# Substitutions in a nanobody against a bacterial HEPN domain-containing protein

Target, a bacterial HEPN domain-containing protein: MNPESHRRVAERIERSLAVCRDDDWEMQIEAAMLAGTHWANYALHRHGVSEHGADIVHTSMLVVNTLRKYSIVEPDVLRALGEIEELRPLFVRGDVEGGRAAARHALTLLQQIGERARRAG

Starting nanobody binder, numbered sequentially: EVQLVESGGGLVKPGGSLRLSCAASGFTISTSVMAWFRQAPGKEREFVSKILSLGFLRYADSVKGRFTISRDNAKNSLYLQMNSLRAEDTAVYYCARILFEGFPGLMIWGQGTLVTVSS

Predicted starting complex, target first:
Amino acid sequence: MNPESHRRVAERIERSLAVCRDDDWEMQIEAAMLAGTHWANYALHRHGVSEHGADIVHTSMLVVNTLRKYSIVEPDVLRALGEIEELRPLFVRGDVEGGRAAARHALTLLQQIGERARRAG
Amino acid sequence: EVQLVESGGGLVKPGGSLRLSCAASGFTISTSVMAWFRQAPGKEREFVSKILSLGFLRYADSVKGRFTISRDNAKNSLYLQMNSLRAEDTAVYYCARILFEGFPGLMIWGQGTLVTVSS
Repeated sequence: MNPESHRRVAERIERSLAVCRDDDWEMQIEAAMLAGTHWANYALHRHGVSEHGADIVHTSMLVVNTLRKYSIVEPDVLRALGEIEELRPLFVRGDVEGGRAAARHALTLLQQIGERARRAG
Repeated sequence: EVQLVESGGGLVKPGGSLRLSCAASGFTISTSVMAWFRQAPGKEREFVSKILSLGFLRYADSVKGRFTISRDNAKNSLYLQMNSLRAEDTAVYYCARILFEGFPGLMIWGQGTLVTVSS
């Protein structure tokens, strides 16, 4: 997917997040992960370290060397994306208490990812 | 050089308290994902607690309500306050920096500090 398409989809998801209610934390965390992944691909394509046909779909499908390469170029983006991914098994697929706080955390991380990614290239 | 140095381990009676410290050097703890792990004799190393870069806290179920992770950004140090200690908390406790979750080769470890909980 070309970088402009990633940016467009990420921004569309972010607009939808702006109208979510506090008790929609599963959806908020999932959307933060999806938009964050689009921003990560945007930044990596803009840096020229990933081809447009080689998008990150799930970070768990990356080999360690690829993840190291990406983390050298955008360490804060990849760290923050991994932090959002950490919340999913607990608050989206699980029933751990504190989903509202986890979603606020995920949205703050998404904002940081987007701010950093917009400066790529 | 990146280093993590744990301290504060010792012998304590059941029901007692202990505070572990981890001094970090070579990187800034306040923008890192930091964790405590433990390893009892003959067992695999297991997760205890972590603090995410923005301060979100995670605990293993076995320690929730008894242990508190915290950090002091000015001292570049991580802490684990352990209350209501039980015999099963006996382990070597390790401070860790998580570079990316889910990839063991992307973790940096301290050398550990021994906690023994015994009558």

All structures and binding effects described here are computed predictions, not measurements.

## Trial 1

Q: The starting design is the first template. Its Arg58 touches target Leu90, and its Phe103 touches target Val64 and Leu67. Which way does predicted binding move with arginine 58 to glutamine plus phenylalanine 103 to leucine?

A: Sharply downward. No reliable bound structure emerges, and neither substitution can be blamed alone.

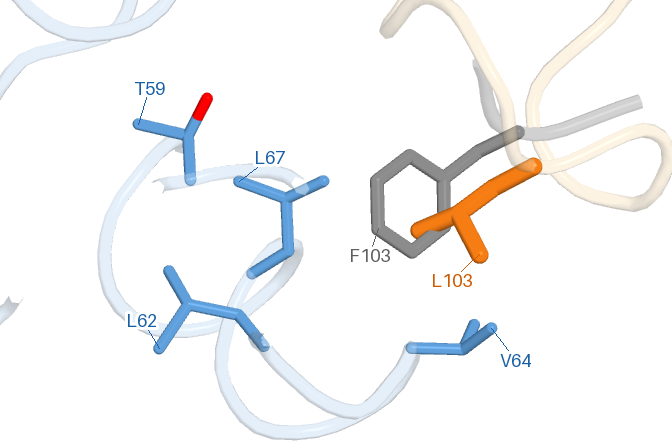
Phenylalanine 103 to leucine, old side chain gray and new orange, with target Thr59, Leu62, Val64 and Leu67 in blue. Each close-up shows one of several predicted models, with close polar atoms joined by dashes; the text follows the consensus of the predictions, so the two can differ.

## Trial 2

Q: Binder Phe56, in CDR2, lies against target Leu87, Phe91, Ala101, Ala102 and His105. Is the phenylalanine 56 to valine variant predicted to bind less or more avidly than the template?

A: Far less avidly. Its placement is uncertain; valine is probably too short for this largely nonpolar patch.

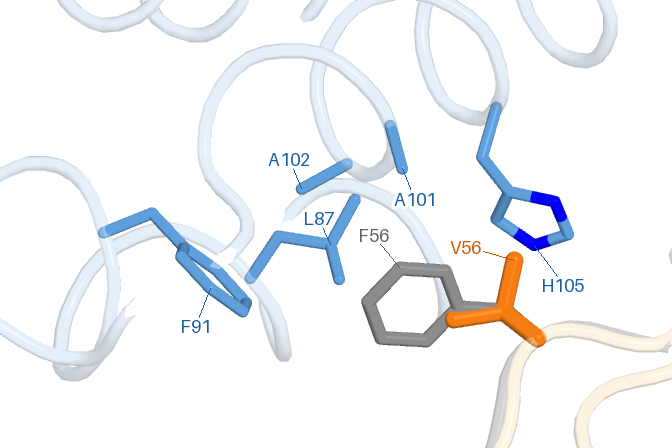
Phenylalanine 56 to valine, overlaid on the template's pose, near target Leu87, Phe91 and His105.

## Trial 3

Q: In CDR3, binder Phe100 contacts target Thr59, Leu67, Leu78 and Gly82, while binder Leu106 contacts target Leu67 and Arg68. Does phenylalanine 100 to asparagine plus leucine 106 to tyrosine disrupt modelled association?

A: Yes, severely. No convincing complex forms. Lost hydrophobic packing or added bulk could be responsible.

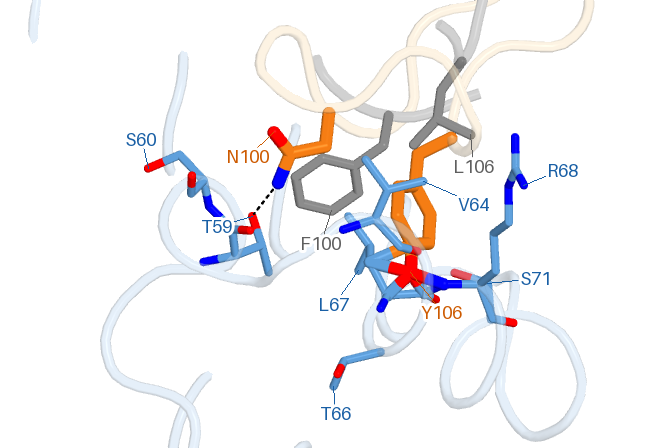
Phenylalanine 100 to asparagine and leucine 106 to tyrosine, near target Thr59, Leu67 and Arg68.

## Trial 4

Q: Binder Glu101, in CDR3, rests against target Glu86. Does glutamate 101 to proline reduce predicted affinity?

A: No, it raises it, and this variant becomes the template. Proline meets target Arg79, Gly82, Glu83 and Glu86, and the backbone of binder Gly102 hydrogen-bonds to target Thr59. Removing charge repulsion probably helps, and proline may steady the loop.

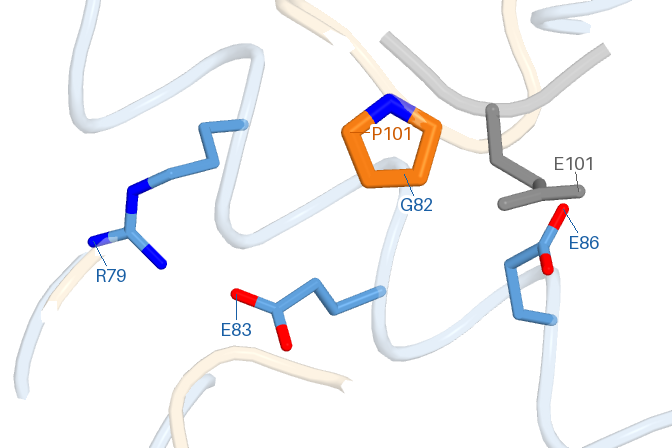
Glutamate 101 to proline, near target Arg79, Gly82, Glu83 and Glu86.

## Trial 5

Q: In CDR2, binder Lys50 forms a salt bridge with target Glu86, and binder Leu54 touches target His105, Thr108 and Leu109. With lysine 50 to tyrosine plus leucine 54 to phenylalanine, is predicted binding tighter, looser or the same?

A: Much looser, with no dependable placement. The lost charge pair or crowding by either ring could explain it.

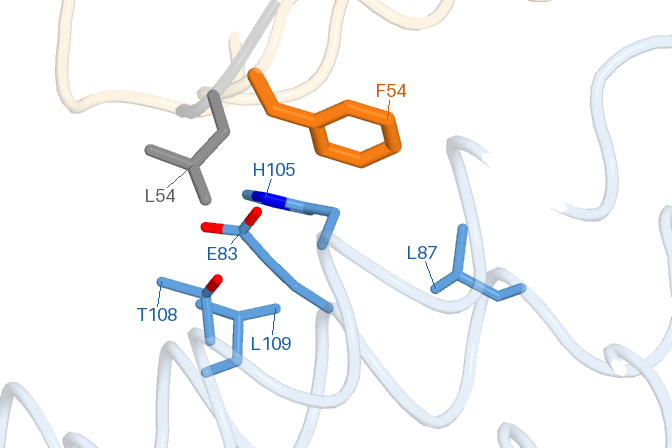
Leucine 54 to phenylalanine, near target His105, Thr108 and Leu109.

## Trial 6

Q: Binder Phe100 now touches target Leu67, Ser71, Pro75, Leu78 and Arg79. Which way does computed binding move with phenylalanine 100 to tryptophan?

A: It stays about flat, so the template stands. Tryptophan contacts target Val64, Leu67 and Arg68 and hydrogen-bonds to Ser71, apparently an even trade.

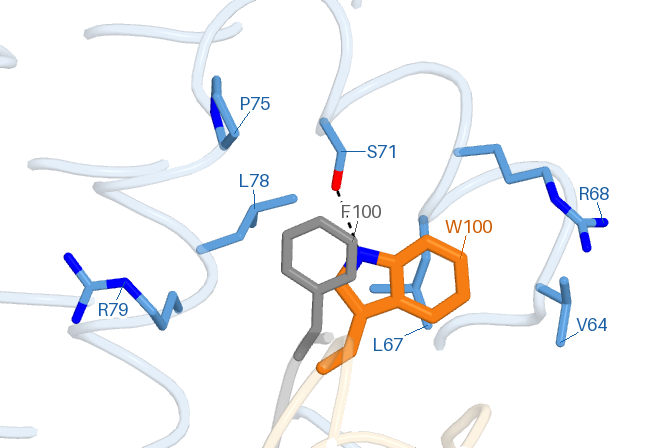
Phenylalanine 100 to tryptophan, near target Val64, Leu67, Arg68 and Ser71.

## Trial 7

Q: Binder Ser53, in CDR2, hydrogen-bonds to target Arg79 and Glu83, with a backbone bond to the latter too. Is the serine 53 to tryptophan variant expected to bind less or more avidly?

A: Far less avidly. No trustworthy arrangement emerges; the large ring probably cannot fit where serine makes its bonds.

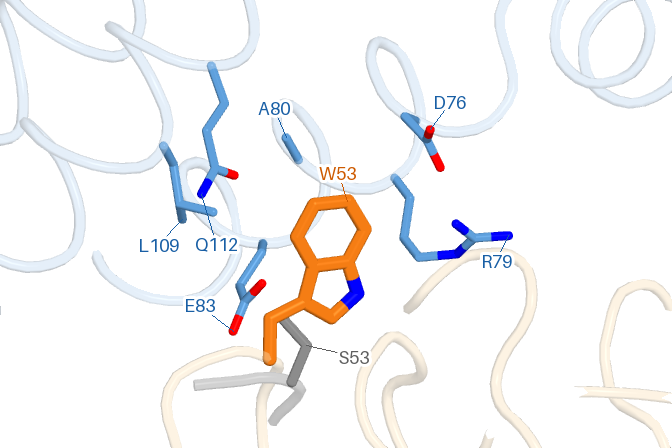
Serine 53 to tryptophan, near target Arg79 and Glu83.

## Trial 8

Q: Binder Arg58, in CDR2, leans on target Leu90. Does arginine 58 to glutamine alone disrupt predicted association?

A: No, association is essentially unaffected, and glutamine keeps that contact. This casts suspicion on binder Leu103 in trial 1, although the template has since changed.

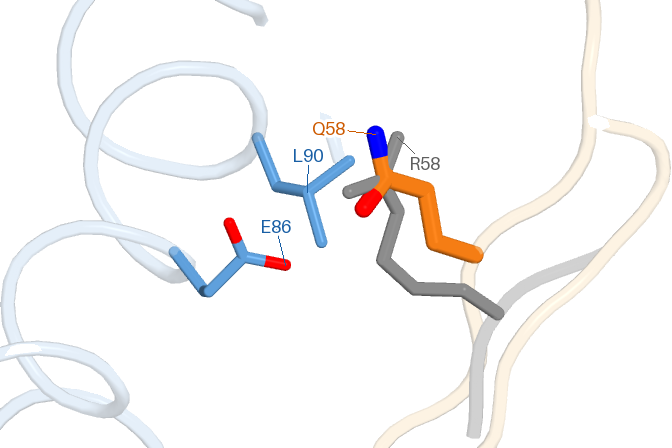
Arginine 58 to glutamine, near target Glu86 and Leu90.

## Trial 9

Q: Binder Phe103, in CDR3, now contacts target Thr59, Leu62, Leu67, Leu78 and Gly82. Does phenylalanine 103 to asparagine reduce predicted affinity?

A: No, it leaves it about as is. Asparagine only grazes target Val64 and Leu67, but binder Phe100 shifts onto target Thr59 and Gly82, perhaps compensating. The template is unchanged.

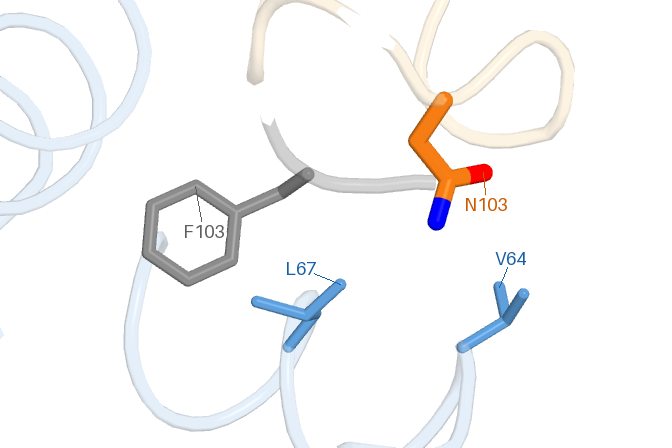
Phenylalanine 103 to asparagine, with the template overlaid on the new pose, near target Val64 and Leu67.

## Trial 10

Q: Binder Leu54 sits against the target helix bearing His105, Thr108 and Leu109. What is your verdict on leucine 54 to tyrosine: tighter, looser or the same predicted binding?

A: Looser. Tyrosine keeps those neighbours and adds a hydrogen bond to target Gln112, while binder Phe100 shifts. The contacts do not readily explain the loss.

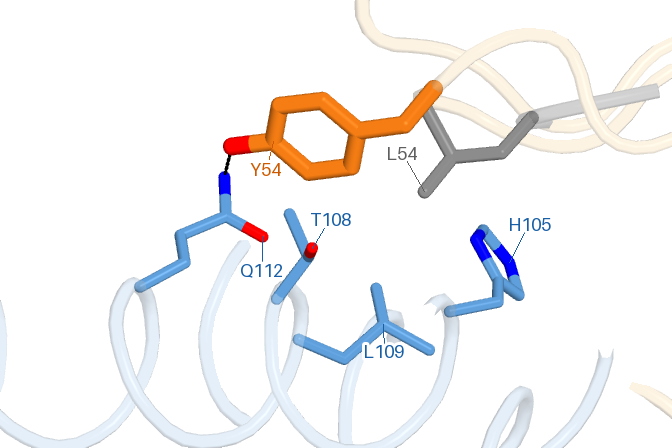
Leucine 54 to tyrosine, near target His105, Thr108, Leu109 and Gln112.

## Trial 11

Q: Binder Leu106 touches target Val64, Leu67 and Arg68. Which way does modelled binding move with leucine 106 to tryptophan?

A: It hardly moves, so leucine stays. Tryptophan covers the same residues, suggesting room for bulk but little reward for it.

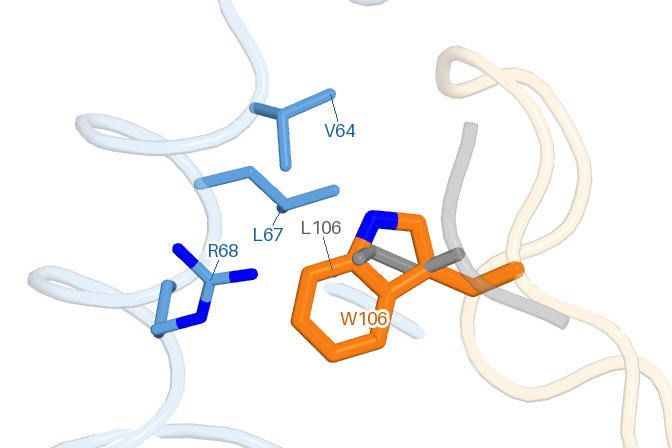
Leucine 106 to tryptophan, near target Val64, Leu67 and Arg68.

## Trial 12

Q: In CDR1, binder Thr31 brushes target Arg79, and binder Val33 contacts target Glu83. With threonine 31 to glutamate plus valine 33 to asparagine, is the variant predicted to bind less or more avidly?

A: Less avidly. Binder Glu31 finds no lasting partner. Binder Asn33 hydrogen-bonds to target Glu83, but binder Ser53 loses its bonds to that glutamate, possibly a poor exchange.

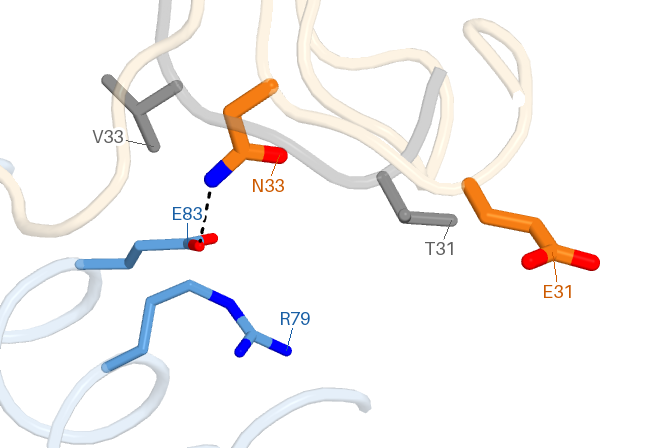
Threonine 31 to glutamate and valine 33 to asparagine, near target Arg79 and Glu83.

## Trial 13

Q: Binder Phe56 now touches target Phe91 and His105, while binder Ile98, in CDR3, makes no consistent contact. Does phenylalanine 56 to leucine plus isoleucine 98 to aspartate disrupt computed association?

A: No, association is promoted, and both substitutions enter the template. Leucine retains target His105, while aspartate sits near the like-charged target Glu86. These contacts do not explain the gain, and neither substitution earns sole credit.

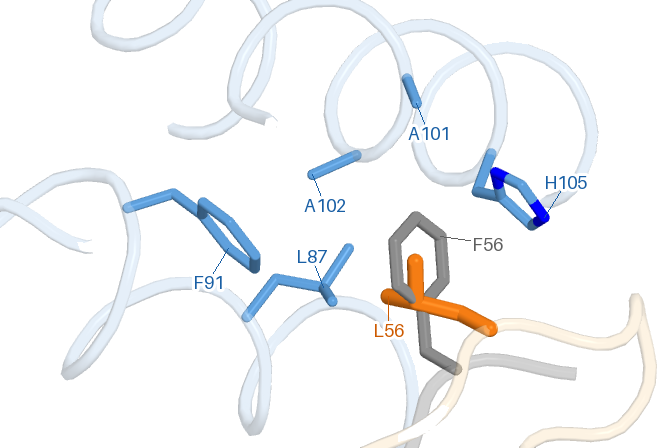
Phenylalanine 56 to leucine, near target Phe91 and His105.

## Trial 14

Q: Binder Leu54 contacts target His105, Thr108 and Leu109, with a backbone hydrogen bond to the histidine. Binder Phe103 contacts target Thr59, Leu62, Leu67, Leu78 and Gly82. Does leucine 54 to isoleucine plus phenylalanine 103 to leucine reduce predicted affinity?

A: Yes, greatly. Isoleucine keeps only target His105, leucine keeps only target Leu67, and binder Ser53 loses its bond to target Arg79. Hydrophobic character alone seems insufficient without a matching shape.

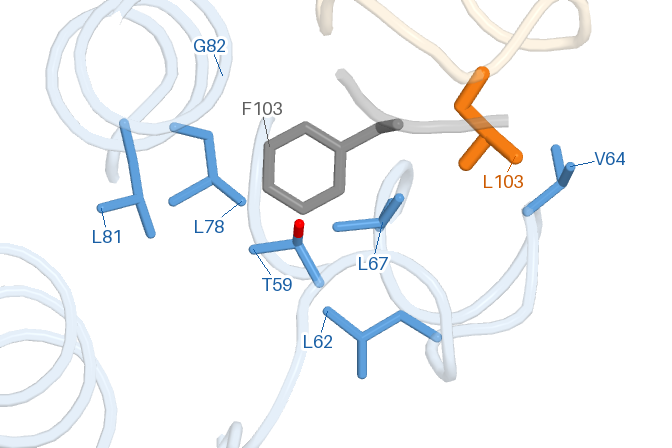
Phenylalanine 103 to leucine, near target Thr59, Leu62, Leu67 and Leu78.

## Trial 15

Q: The template's Ser53 hydrogen-bonds to target Arg79 and Glu83. Does serine 53 to asparagine give tighter, looser or the same predicted binding?

A: Much looser, with no credible bound structure. Asparagine can hydrogen-bond yet fares as tryptophan does, so size is probably the constraint.

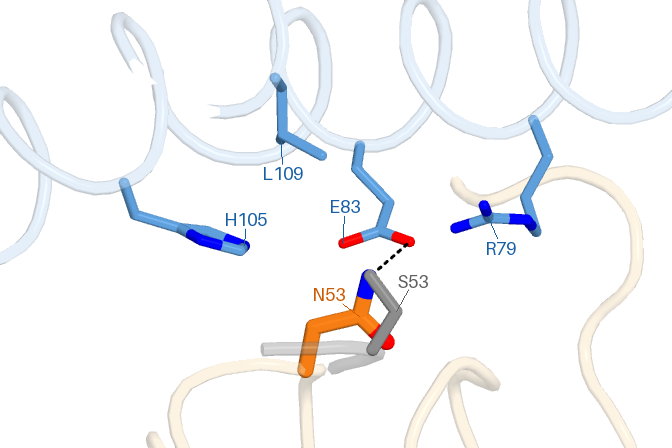
Serine 53 to asparagine, near target Arg79 and Glu83.

## Trial 16

Q: Binder Leu56 rests on target His105. Which way does predicted binding move with leucine 56 to valine?

A: Downward. Valine touches target Phe91 instead, and binder Ser53 loses its bond to target Arg79. As in trial 2, valine seems to lack the necessary reach.

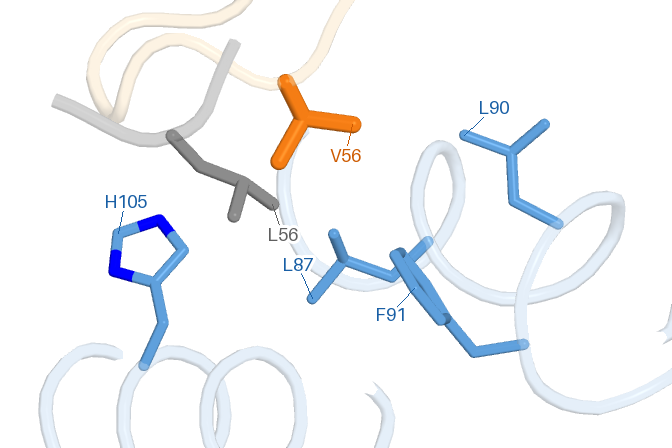
Leucine 56 to valine, near target Phe91 and His105.

## Trial 17

Q: Binder Leu52, in CDR2, only skims target Glu83, Glu86 and Leu87. Is the leucine 52 to tyrosine variant expected to bind less or more avidly?

A: More avidly, and it becomes the template. Tyrosine lies against target Glu83 and His105 and hydrogen-bonds to target Glu86. A ring tipped with a hydroxyl likely suits this site by combining packing with a donor for the carboxylate.

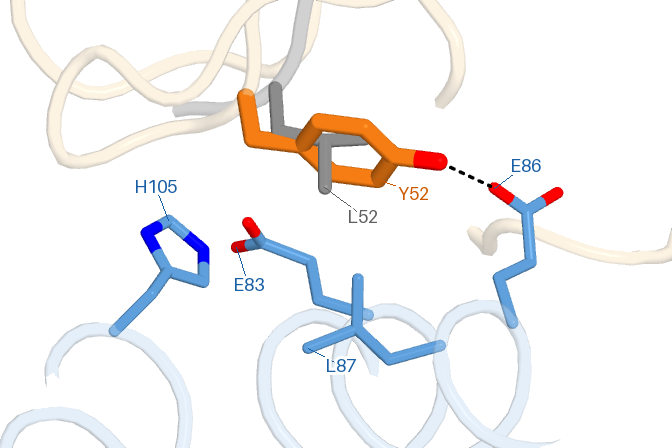
Leucine 52 to tyrosine, near target Glu83, Glu86 and His105.

## Trial 18

Q: Binder Tyr52 engages target Glu83, Glu86 and His105, and binder Arg58 touches target Leu90. Does tyrosine 52 to glutamate plus arginine 58 to tyrosine disrupt modelled association?

A: Yes, severely. Binder Tyr58 keeps target Leu90, but binder Glu52 gives up the ring's contacts and brings negative charge near target Glu83. Repulsion plausibly contributes, though neither substitution is isolated.

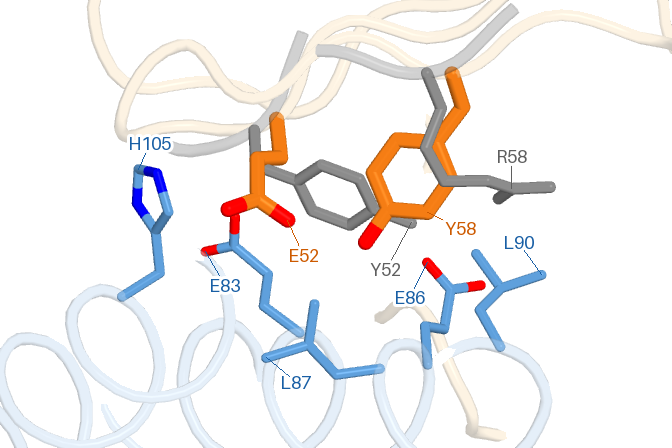
Tyrosine 52 to glutamate and arginine 58 to tyrosine, near target Glu83, Glu86 and Leu90.

## What the predictions favor

The best design is the trial 17 variant, predicted to bind far better than the start. It carries leucine 52 to tyrosine, phenylalanine 56 to leucine, isoleucine 98 to aspartate and glutamate 101 to proline.

Final sequence: EVQLVESGGGLVKPGGSLRLSCAASGFTISTSVMAWFRQAPGKEREFVSKIYSLGLLRYADSVKGRFTISRDNAKNSLYLQMNSLRAEDTAVYYCARDLFPGFPGLMIWGQGTLVTVSS

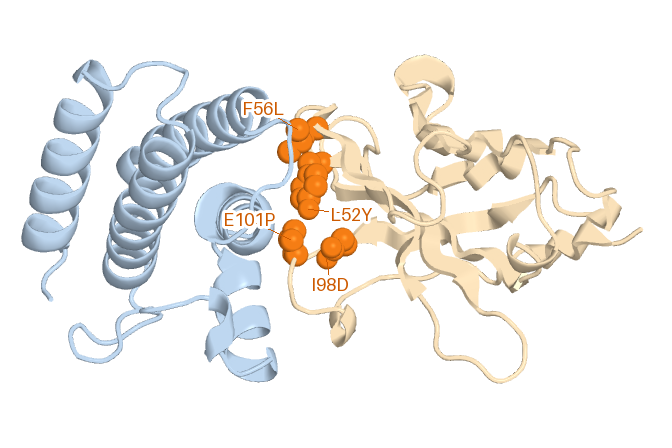
The final complex, target pale blue and binder pale orange, with side chains that differ from the start as orange spheres.

Around target Arg79, Glu83 and Glu86, the predictions favor a binder with small, hydrogen-bonding Ser53, aromatic Tyr52 and uncharged Pro101. Binder Lys50 adds a salt bridge and Val33 adds packing, though neither is varied alone.

Hydrophobic side chains flank this polar centre. Binder Leu54 and Leu56 cover the helix around target His105, while binder Phe100, Phe103 and Leu106 surround target Leu67. Individually, the binder tolerates tryptophan at 100 or 106, asparagine at 103 and glutamine at 58.

The predictions disfavor larger residues at binder position 53, tyrosine at 54, valine at 56 and glutamate at 101. Glutamate at 52 and leucine at 103 are also suspect, but only on the evidence of paired substitutions.